# A minibinder at the terminal strand of HypA

A glutamate ends the chain of HypA, a bacterial hydrogenase maturation factor, and it offers a partner several things at once: a backbone to hydrogen-bond with, a short hydrocarbon stem to lean against and a negative charge to pair with. The 94-residue minibinder examined here starts out using all of them. All structures and binding outcomes described below come from computation, and none has been measured.

Target sequence: MHEMGIAMQIAEIAAAAIPADMAGKRVERVRLRVGRLSAVVSASLRFCFDVVARDTPLANAVLDIEEIPVTAVCDDCGHQWTADQPHFICPRCNGGAVRILSGRELEVTAIEIEE

Starting binder: NPDLDLPMILILEIGSPIEEIEVILEARRAGHEFLEKIAEESLKLLEEKGIEFELISKDYSYKGGKNIVTFSILVKKSDVRRAVNYIKEVAKAN

In silico complex, binder last:
Amino acid sequence: MHEMGIAMQIAEIAAAAIPADMAGKRVERVRLRVGRLSAVVSASLRFCFDVVARDTPLANAVLDIEEIPVTAVCDDCGHQWTADQPHFICPRCNGGAVRILSGRELEVTAIEIEE
Amino acid sequence: NPDLDLPMILILEIGSPIEEIEVILEARRAGHEFLEKIAEESLKLLEEKGIEFELISKDYSYKGGKNIVTFSILVKKSDVRRAVNYIKEVAKAN
Repeated sequence: MHEMGIAMQIAEIAAAAIPADMAGKRVERVRLRVGRLSAVVSASLRFCFDVVARDTPLANAVLDIEEIPVTAVCDDCGHQWTADQPHFICPRCNGGAVRILSGRELEVTAIEIEE
Repeated sequence: NPDLDLPMILILEIGSPIEEIEVILEARRAGHEFLEKIAEESLKLLEEKGIEFELISKDYSYKGGKNIVTFSILVKKSDVRRAVNYIKEVAKAN
């Protein structure tokens, strides 16, 4: 259900990106950035996208998913690091002033169309 | 005169004024040098017509019994249609 709603939004954004002079063309690939904190299972998203893309210019388009790691910065000491888990303590100063810089992405970045 | 195929793939970055055109030149009986000539003539024509572009890759491959030259350029979104048409003109003239 969660991935189905996301897949519908992706399909709407991708279809809207098709130039008017290419309206009859099929989209071959949709490029996504998906952060590790987005709570999206890529396999489920691909399945849902295939369902919502049927009978549209997006049918059989490949989802090209770039997974974005979690990165954080400490507002107290300025240290930046890549986190394996959402662990909100600075590894340099042990402070709690941690701000997440990446890992929540869920974006359509590009489409590819054969001319 | 040969069966020259010219698939082009447009990579349309959302929110960007710059687009990528991937040009794939392939022919059944043409050698690498012929396809490279078409690629070079295409880029030269774009320069002559005042289209600003950046060549970001050019590759050679061999697949399905065909020589293939692939090149990719970045152009302003407003120039994409002109660029595609000029590349097609070069291919047609050869």

The binder's first strand runs beside the target's last, with backbone hydrogen bonds joining binder M8, L10, L12 and I14 to target E115, I113, I111 and T109, respectively. From the binder's second helix, R81 and K88 form salt bridges with target E115, and R81 also reaches target D21. Each variant is made from the best design so far, called the baseline, and is compared with it.

## 1. L12F and E26K

Binder L12, in the first strand, lies against target P19, I111 and I113. Binder E26, in the second strand, has no lasting contact with the target. With phenylalanine and lysine in their places, predicted affinity increases, and both replacements enter the baseline.

F12 keeps the leucine's contacts and backbone hydrogen bond and also reaches target M22, while K26 stays out of the interface. The larger ring plausibly covers this nonpolar patch more fully, although its effect cannot be separated from that of E26K.

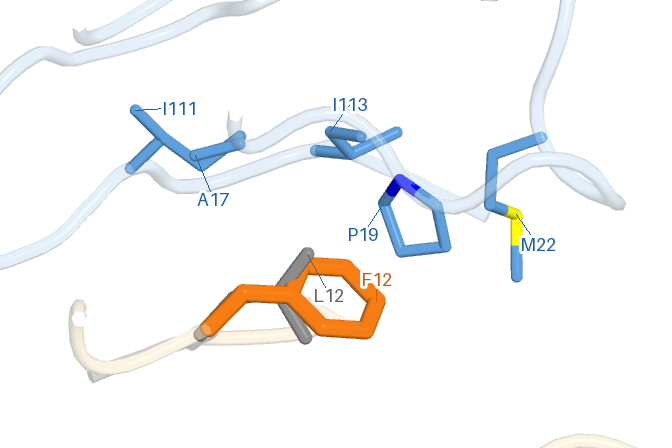
Binder L12F beside target A17, P19, M22, I111 and I113, with the old side chain in gray, the new one in orange and target residues in blue. Here and below, any dashes link polar atoms that lie close in one sampled model; the text follows the consensus of the predictions, so the two can differ.

## 2. V80Y

Tyrosine replaces binder V80, a residue of the second helix that does not consistently touch the target. Predicted affinity decreases sharply, and the baseline keeps its valine.

The variant cannot be placed on the target with confidence, so there are no new contacts to interpret. The bulky ring may be hard to accommodate in this particular sequence.

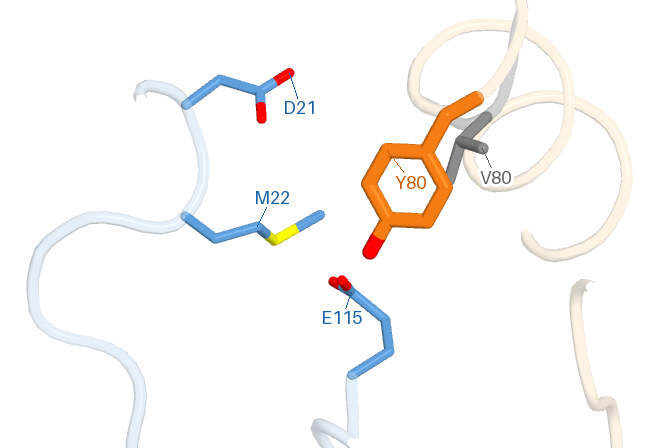
Binder V80Y, superimposed on the earlier design's pose, near target D21, M22 and E115.

## 3. L10K and F12V

Binder L10 rests against target M22 and E115, and binder F12 covers target P19, M22, I111 and I113. Changing them to lysine and valine brings a large decrease in predicted affinity, and neither replacement is kept.

No reliable bound arrangement emerges. A likely reading is that the variant puts a charge beside a nonpolar patch while shrinking the side chain that covers it. Either change could account for the loss.

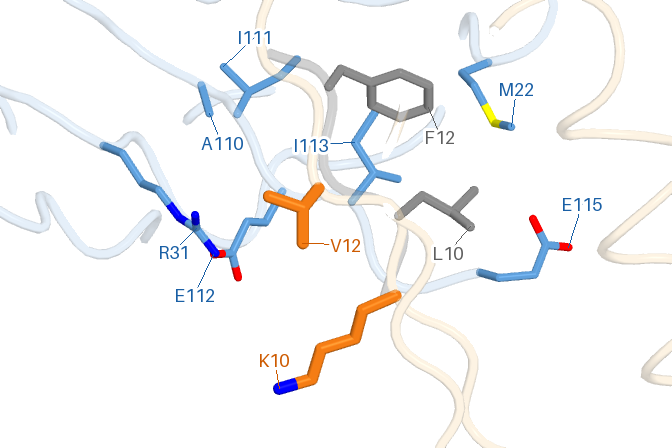
Binder L10K and F12V, overlaid on the earlier design's pose, with target residues including M22, I111, I113 and E115.

## 4. I11E and F12V

Here F12V is paired with a glutamate in place of binder I11, which lies against target E112. Predicted affinity again decreases steeply, leaving the baseline as it was.

The modelled complex is too uncertain to yield contacts. Glutamate at binder position 11 would face the like charge of target E112, and valine would cover less surface than phenylalanine. F12V is common to this variant and the previous one, which makes it a suspect, but neither tests it alone.

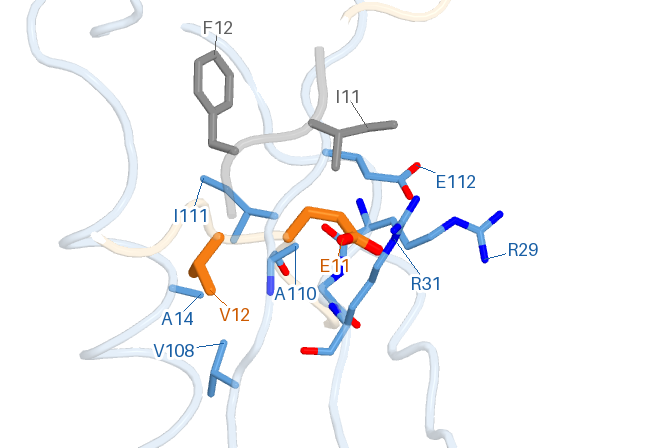
Binder I11E and F12V, superimposed on the earlier design's pose, with target residues including R31, A110, I111 and E112.

## 5. E13F

Binder E13, in the first strand, only grazes target T109 and A110. When it becomes phenylalanine, predicted affinity increases, and the variant becomes the baseline.

F13 settles against target A110. Because this replacement is made alone, the gain belongs to it. The small methyl side chain of alanine probably leaves room for a ring to lie over it, and a nonpolar residue is cheaper to strip of water than a carboxylate.

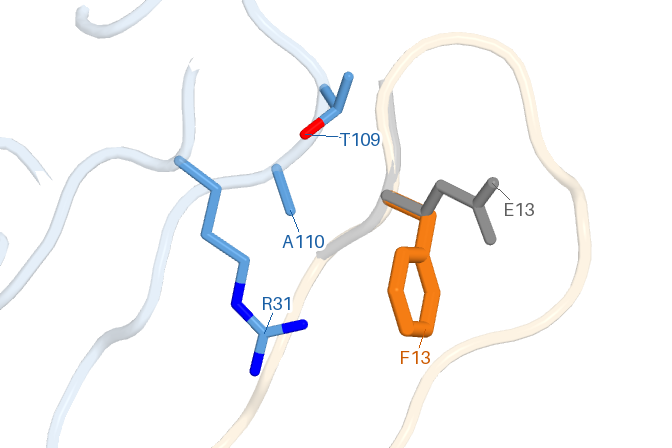
Binder E13F beside target R31, T109 and A110.

## 6. V80Y and I87V

Binder V80 and I87 both belong to the second helix, and neither has a persistent contact with the target. With tyrosine at 80 and valine at 87, predicted affinity increases. Both replacements are carried forward.

Y80 lies against target P19 and forms a hydrogen bond to target D21, while V87 remains outside the interface. Elsewhere, binder M8 and K88 gain close contact with target E115, and binder I9 loses contact with target E112.

Tyrosine seems well suited to this target loop, offering a ring to the proline and a hydroxyl to the aspartate. Yet the same replacement is strongly unfavorable in variant 2. Its value evidently depends on context, whether that is the smaller residue at binder position 87, the F13 acquired in between, or both.

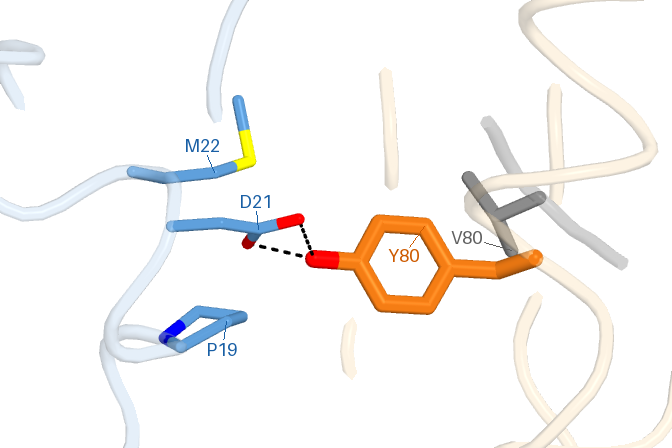
Binder V80Y beside target P19, D21 and M22.

## 7. D5E and I9R

Binder D5 sits in a loop with no regular target partner, and binder I9, in the first strand, touches target E114. Glutamate and arginine at these positions leave predicted affinity essentially unchanged, so the baseline stands.

E5 does not engage the target, while R9 lies along target E112 and forms a salt bridge with it. The new ion pair may only repay the cost of desolvating its charges and giving up the contact with target E114.

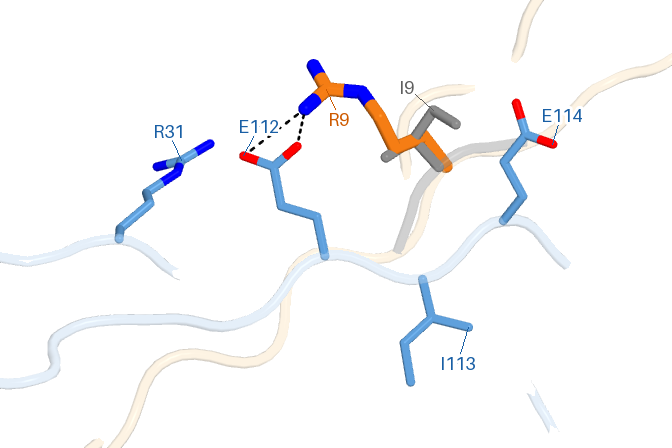
Binder I9R with target R31, E112, I113 and E114.

## 8. N67Y

Tyrosine replaces binder N67, a fourth-strand residue outside the interface. Predicted affinity stays about level, and the replacement is not adopted.

Y67 finds no target partner either. An added ring presumably has little to offer where there is no target surface for it to cover.

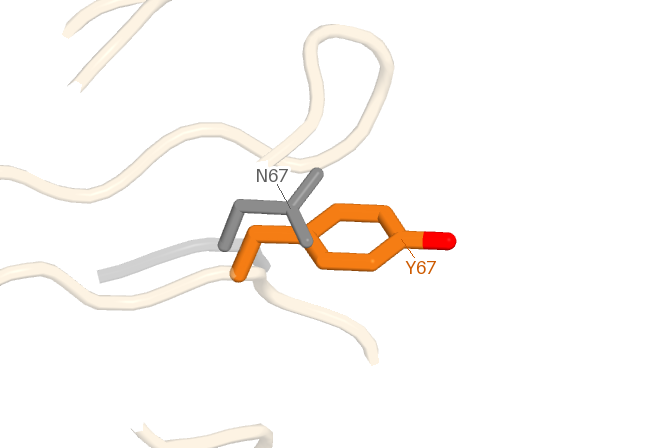
Binder N67Y, with no target residue near enough to be drawn.

## 9. L10W and Y80E

Binder L10 touches target M22 and E115, while binder Y80 engages target P19 and D21. Replacing them with tryptophan and glutamate decreases predicted affinity greatly, and the variant is set aside.

Its position on the target is uncertain. Tryptophan may be too large for the leucine's space, and glutamate would remove the ring from target P19 while bringing a negative charge toward target D21. The share of each replacement is unknown.

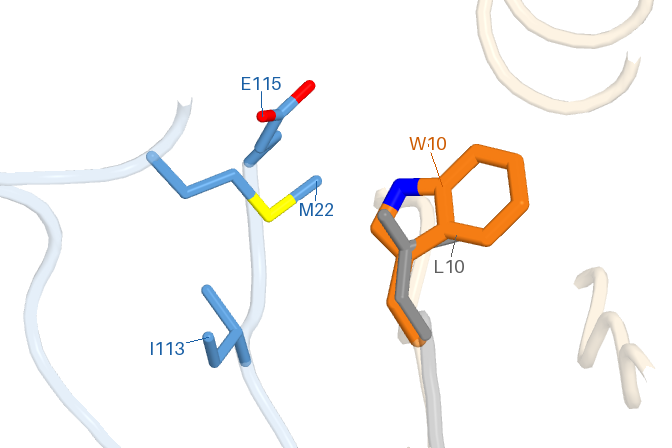
Binder L10W with target M22, I113 and E115.

## 10. F12Y and K88N

In the current baseline, binder F12 contacts target P19, I111 and I113, and binder K88 lies against target E115 in a salt bridge. A large decrease in predicted affinity follows their replacement by tyrosine and asparagine. The baseline keeps F12 and K88.

No trustworthy bound geometry is obtained. The tyrosine hydroxyl could be stranded among nonpolar side chains, and the short, neutral asparagine cannot preserve the salt bridge. Either or both may be responsible.

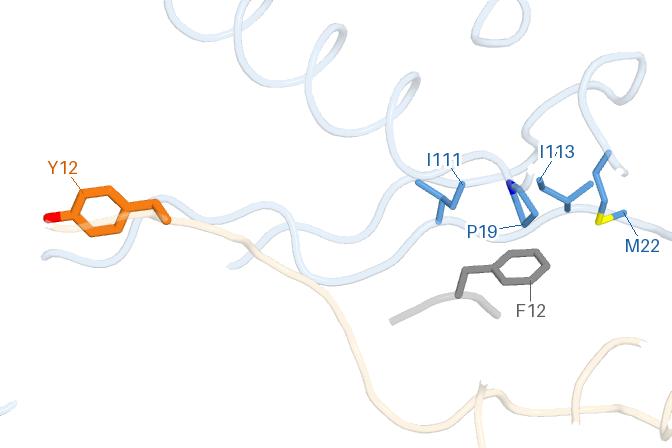
Binder F12Y, overlaid on the earlier design's pose, among target P19, M22, I111 and I113.

## 11. I11K and I14M

Binder I11 touches target E112. Binder I14, in the loop just past the first strand, nestles among target A17, V108, T109 and A110. With lysine at 11 and methionine at 14, predicted affinity decreases sharply, and neither is retained.

K11 still contacts target E112, but its charge sits close to the positive target R31. M14 keeps the isoleucine's contacts and backbone hydrogen bond and adds target I111. Repulsion from the arginine is a plausible cause, as is the exchange of rigid, β-branched side chains for flexible ones.

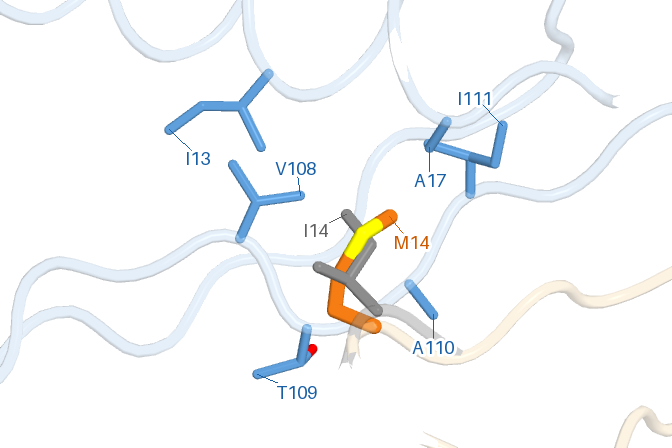
Binder I14M among target I13, A17, V108, T109, A110 and I111.

## 12. P7A and V84H

Binder P7, in the loop before the first strand, just brushes target E114, and binder V84, in the second helix, rests on target E115. Alanine and histidine here decrease predicted affinity, so the baseline is unchanged.

A7 makes only glancing contact with target E114 and E115, and H84 hydrogen-bonds to the latter. Binder M8 and L10 lose their close packing with target E115, binder I9 shifts from target E114 to E112, and binder R81 gains packing against target D21. The hydrogen bond may not compensate for the disturbed packing, and losing proline may also loosen the loop.

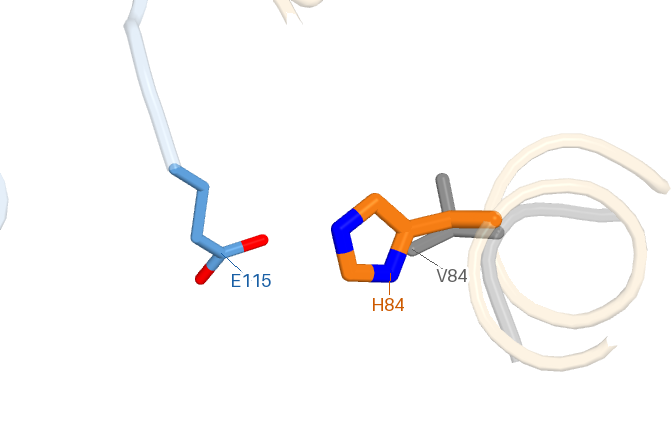
Binder V84H beside target E115.

## 13. S42M

Methionine replaces binder S42, which lies in the first helix and makes no sustained contact with the target. Predicted affinity decreases, and serine stays.

M42 does not engage the target either, and the only difference at the interface is an added contact between binder I9 and target E112. The contacts do not explain this result.

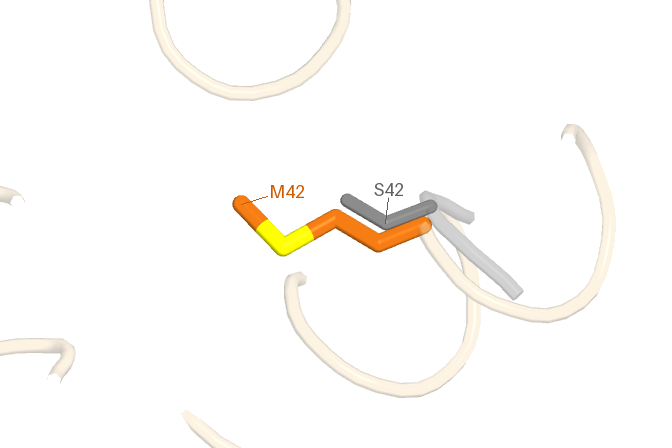
Binder S42M, with no target residue close enough to appear.

## 14. V23T

Binder V23, in the second strand and outside the interface, becomes threonine, which is similar in shape but carries a hydroxyl. The result is a large decrease in predicted affinity, and the baseline keeps valine.

The variant has no dependable placement on the target, so contacts offer no explanation. One possibility is that the polar group unsettles the binder's own fold, which holds the first strand in position.

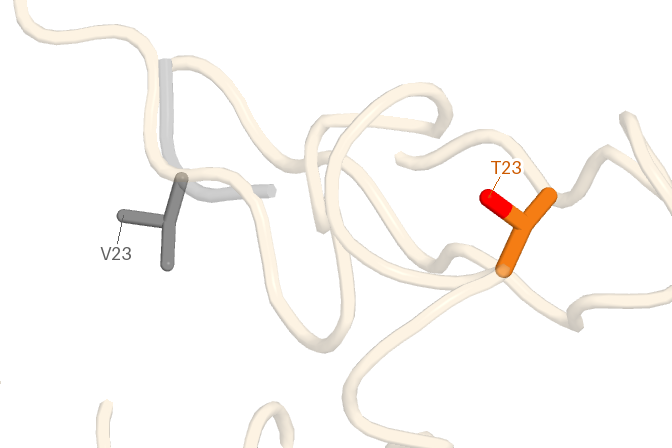
Binder V23T, superimposed on the earlier design's pose, with no target residue near enough to be drawn.

## 15. I11M and Y80F

Binder I11 lies against target E112, and binder Y80 touches target P19 while hydrogen-bonding to target D21. When they become methionine and phenylalanine, predicted affinity decreases steeply. Neither replacement is kept.

M11 contacts target R31 as well as E112, and binder I9 also picks up target E112, but F80 has no lasting hold on the target. This suggests that the tyrosine hydroxyl helps keep the ring at the target loop. Losing a strand-favoring isoleucine at binder position 11 may also contribute.

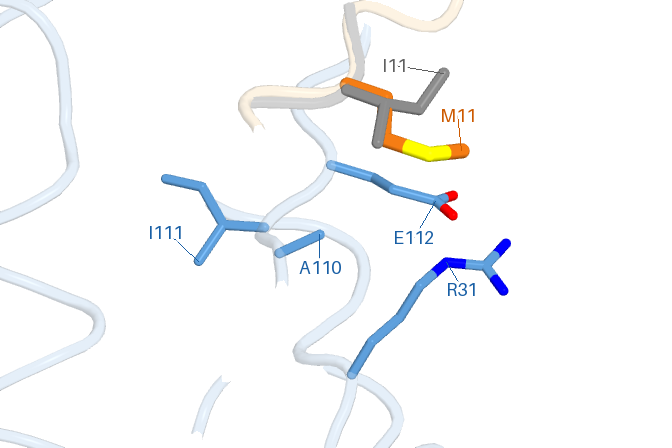
Binder I11M with target R31, A110, I111 and E112.

## 16. I9R and V84R

Arginine replaces both binder I9, which touches target E114, and binder V84, which touches target E115. Predicted affinity decreases, and the baseline is retained.

R9 again pairs with target E112, while R84 lies against target E115 and forms salt bridges with it and with target D21. Binder R81 gains packing against target D21 but loses its salt bridge to E115, and binder M8 and L10 lose their packing against that glutamate. Since the pairing of I9R with D5E is neutral, V84R is the likelier cause. As in variant 12, a larger residue at position 84 appears to win polar contacts by displacing existing ones.

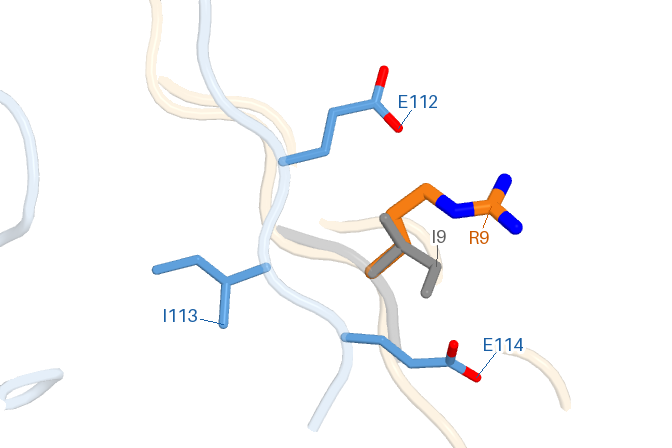
Binder I9R beside target E112, I113 and E114.

## The resulting design and what HypA favors

The best design overall is variant 6, which carries L12F, E13F, E26K, V80Y and I87V. Its predicted affinity is far higher than that of the starting binder, and its interface is modelled with confidence.

Final binder: NPDLDLPMILIFFIGSPIEEIEVILKARRAGHEFLEKIAEESLKLLEEKGIEFELISKDYSYKGGKNIVTFSILVKKSDYRRAVNYVKEVAKAN

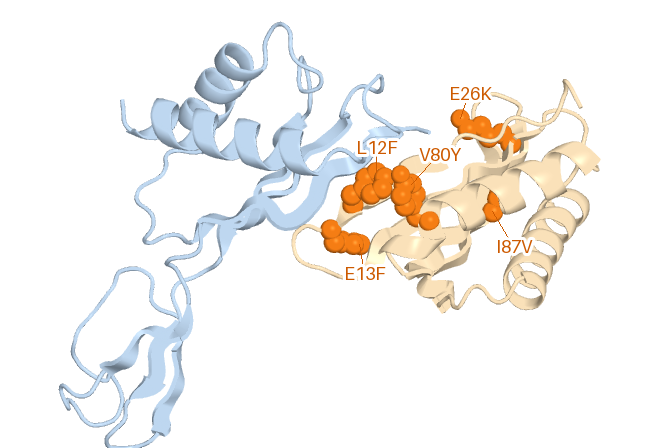
The whole final complex, with the target in pale blue, the binder in pale orange and the side chains that differ from the start as orange spheres.

The predictions favor a binder strand that pairs with the target backbone from T109 to E115 and carries nonpolar side chains. On the binder, that means leucine at 10 against target M22, phenylalanine at 12 over target P19, I111 and I113, phenylalanine at 13 on target A110, and isoleucines at 11 and 14. Of these preferences, only F13 rests on a replacement made alone.

The binder's second helix completes the interface. Tyrosine at 80 is favored for target P19 and D21, at least alongside binder F13 and V87. Binder R81 and K88 supply positive charge to the acidic residues of the site, and a compact valine at 84 appears to leave room for the packing around target E115.

The predictions disfavor variants that put charge at binder position 10 or 11, shrink or hydroxylate F12, enlarge L10 or V84, or give up the hydroxyl of Y80 or the charge of K88, though each of these changes comes paired with another. Binder V23 and S42 are best kept despite lying outside the interface, and the extra salt bridges tried around the target's acidic end bring no predicted gain.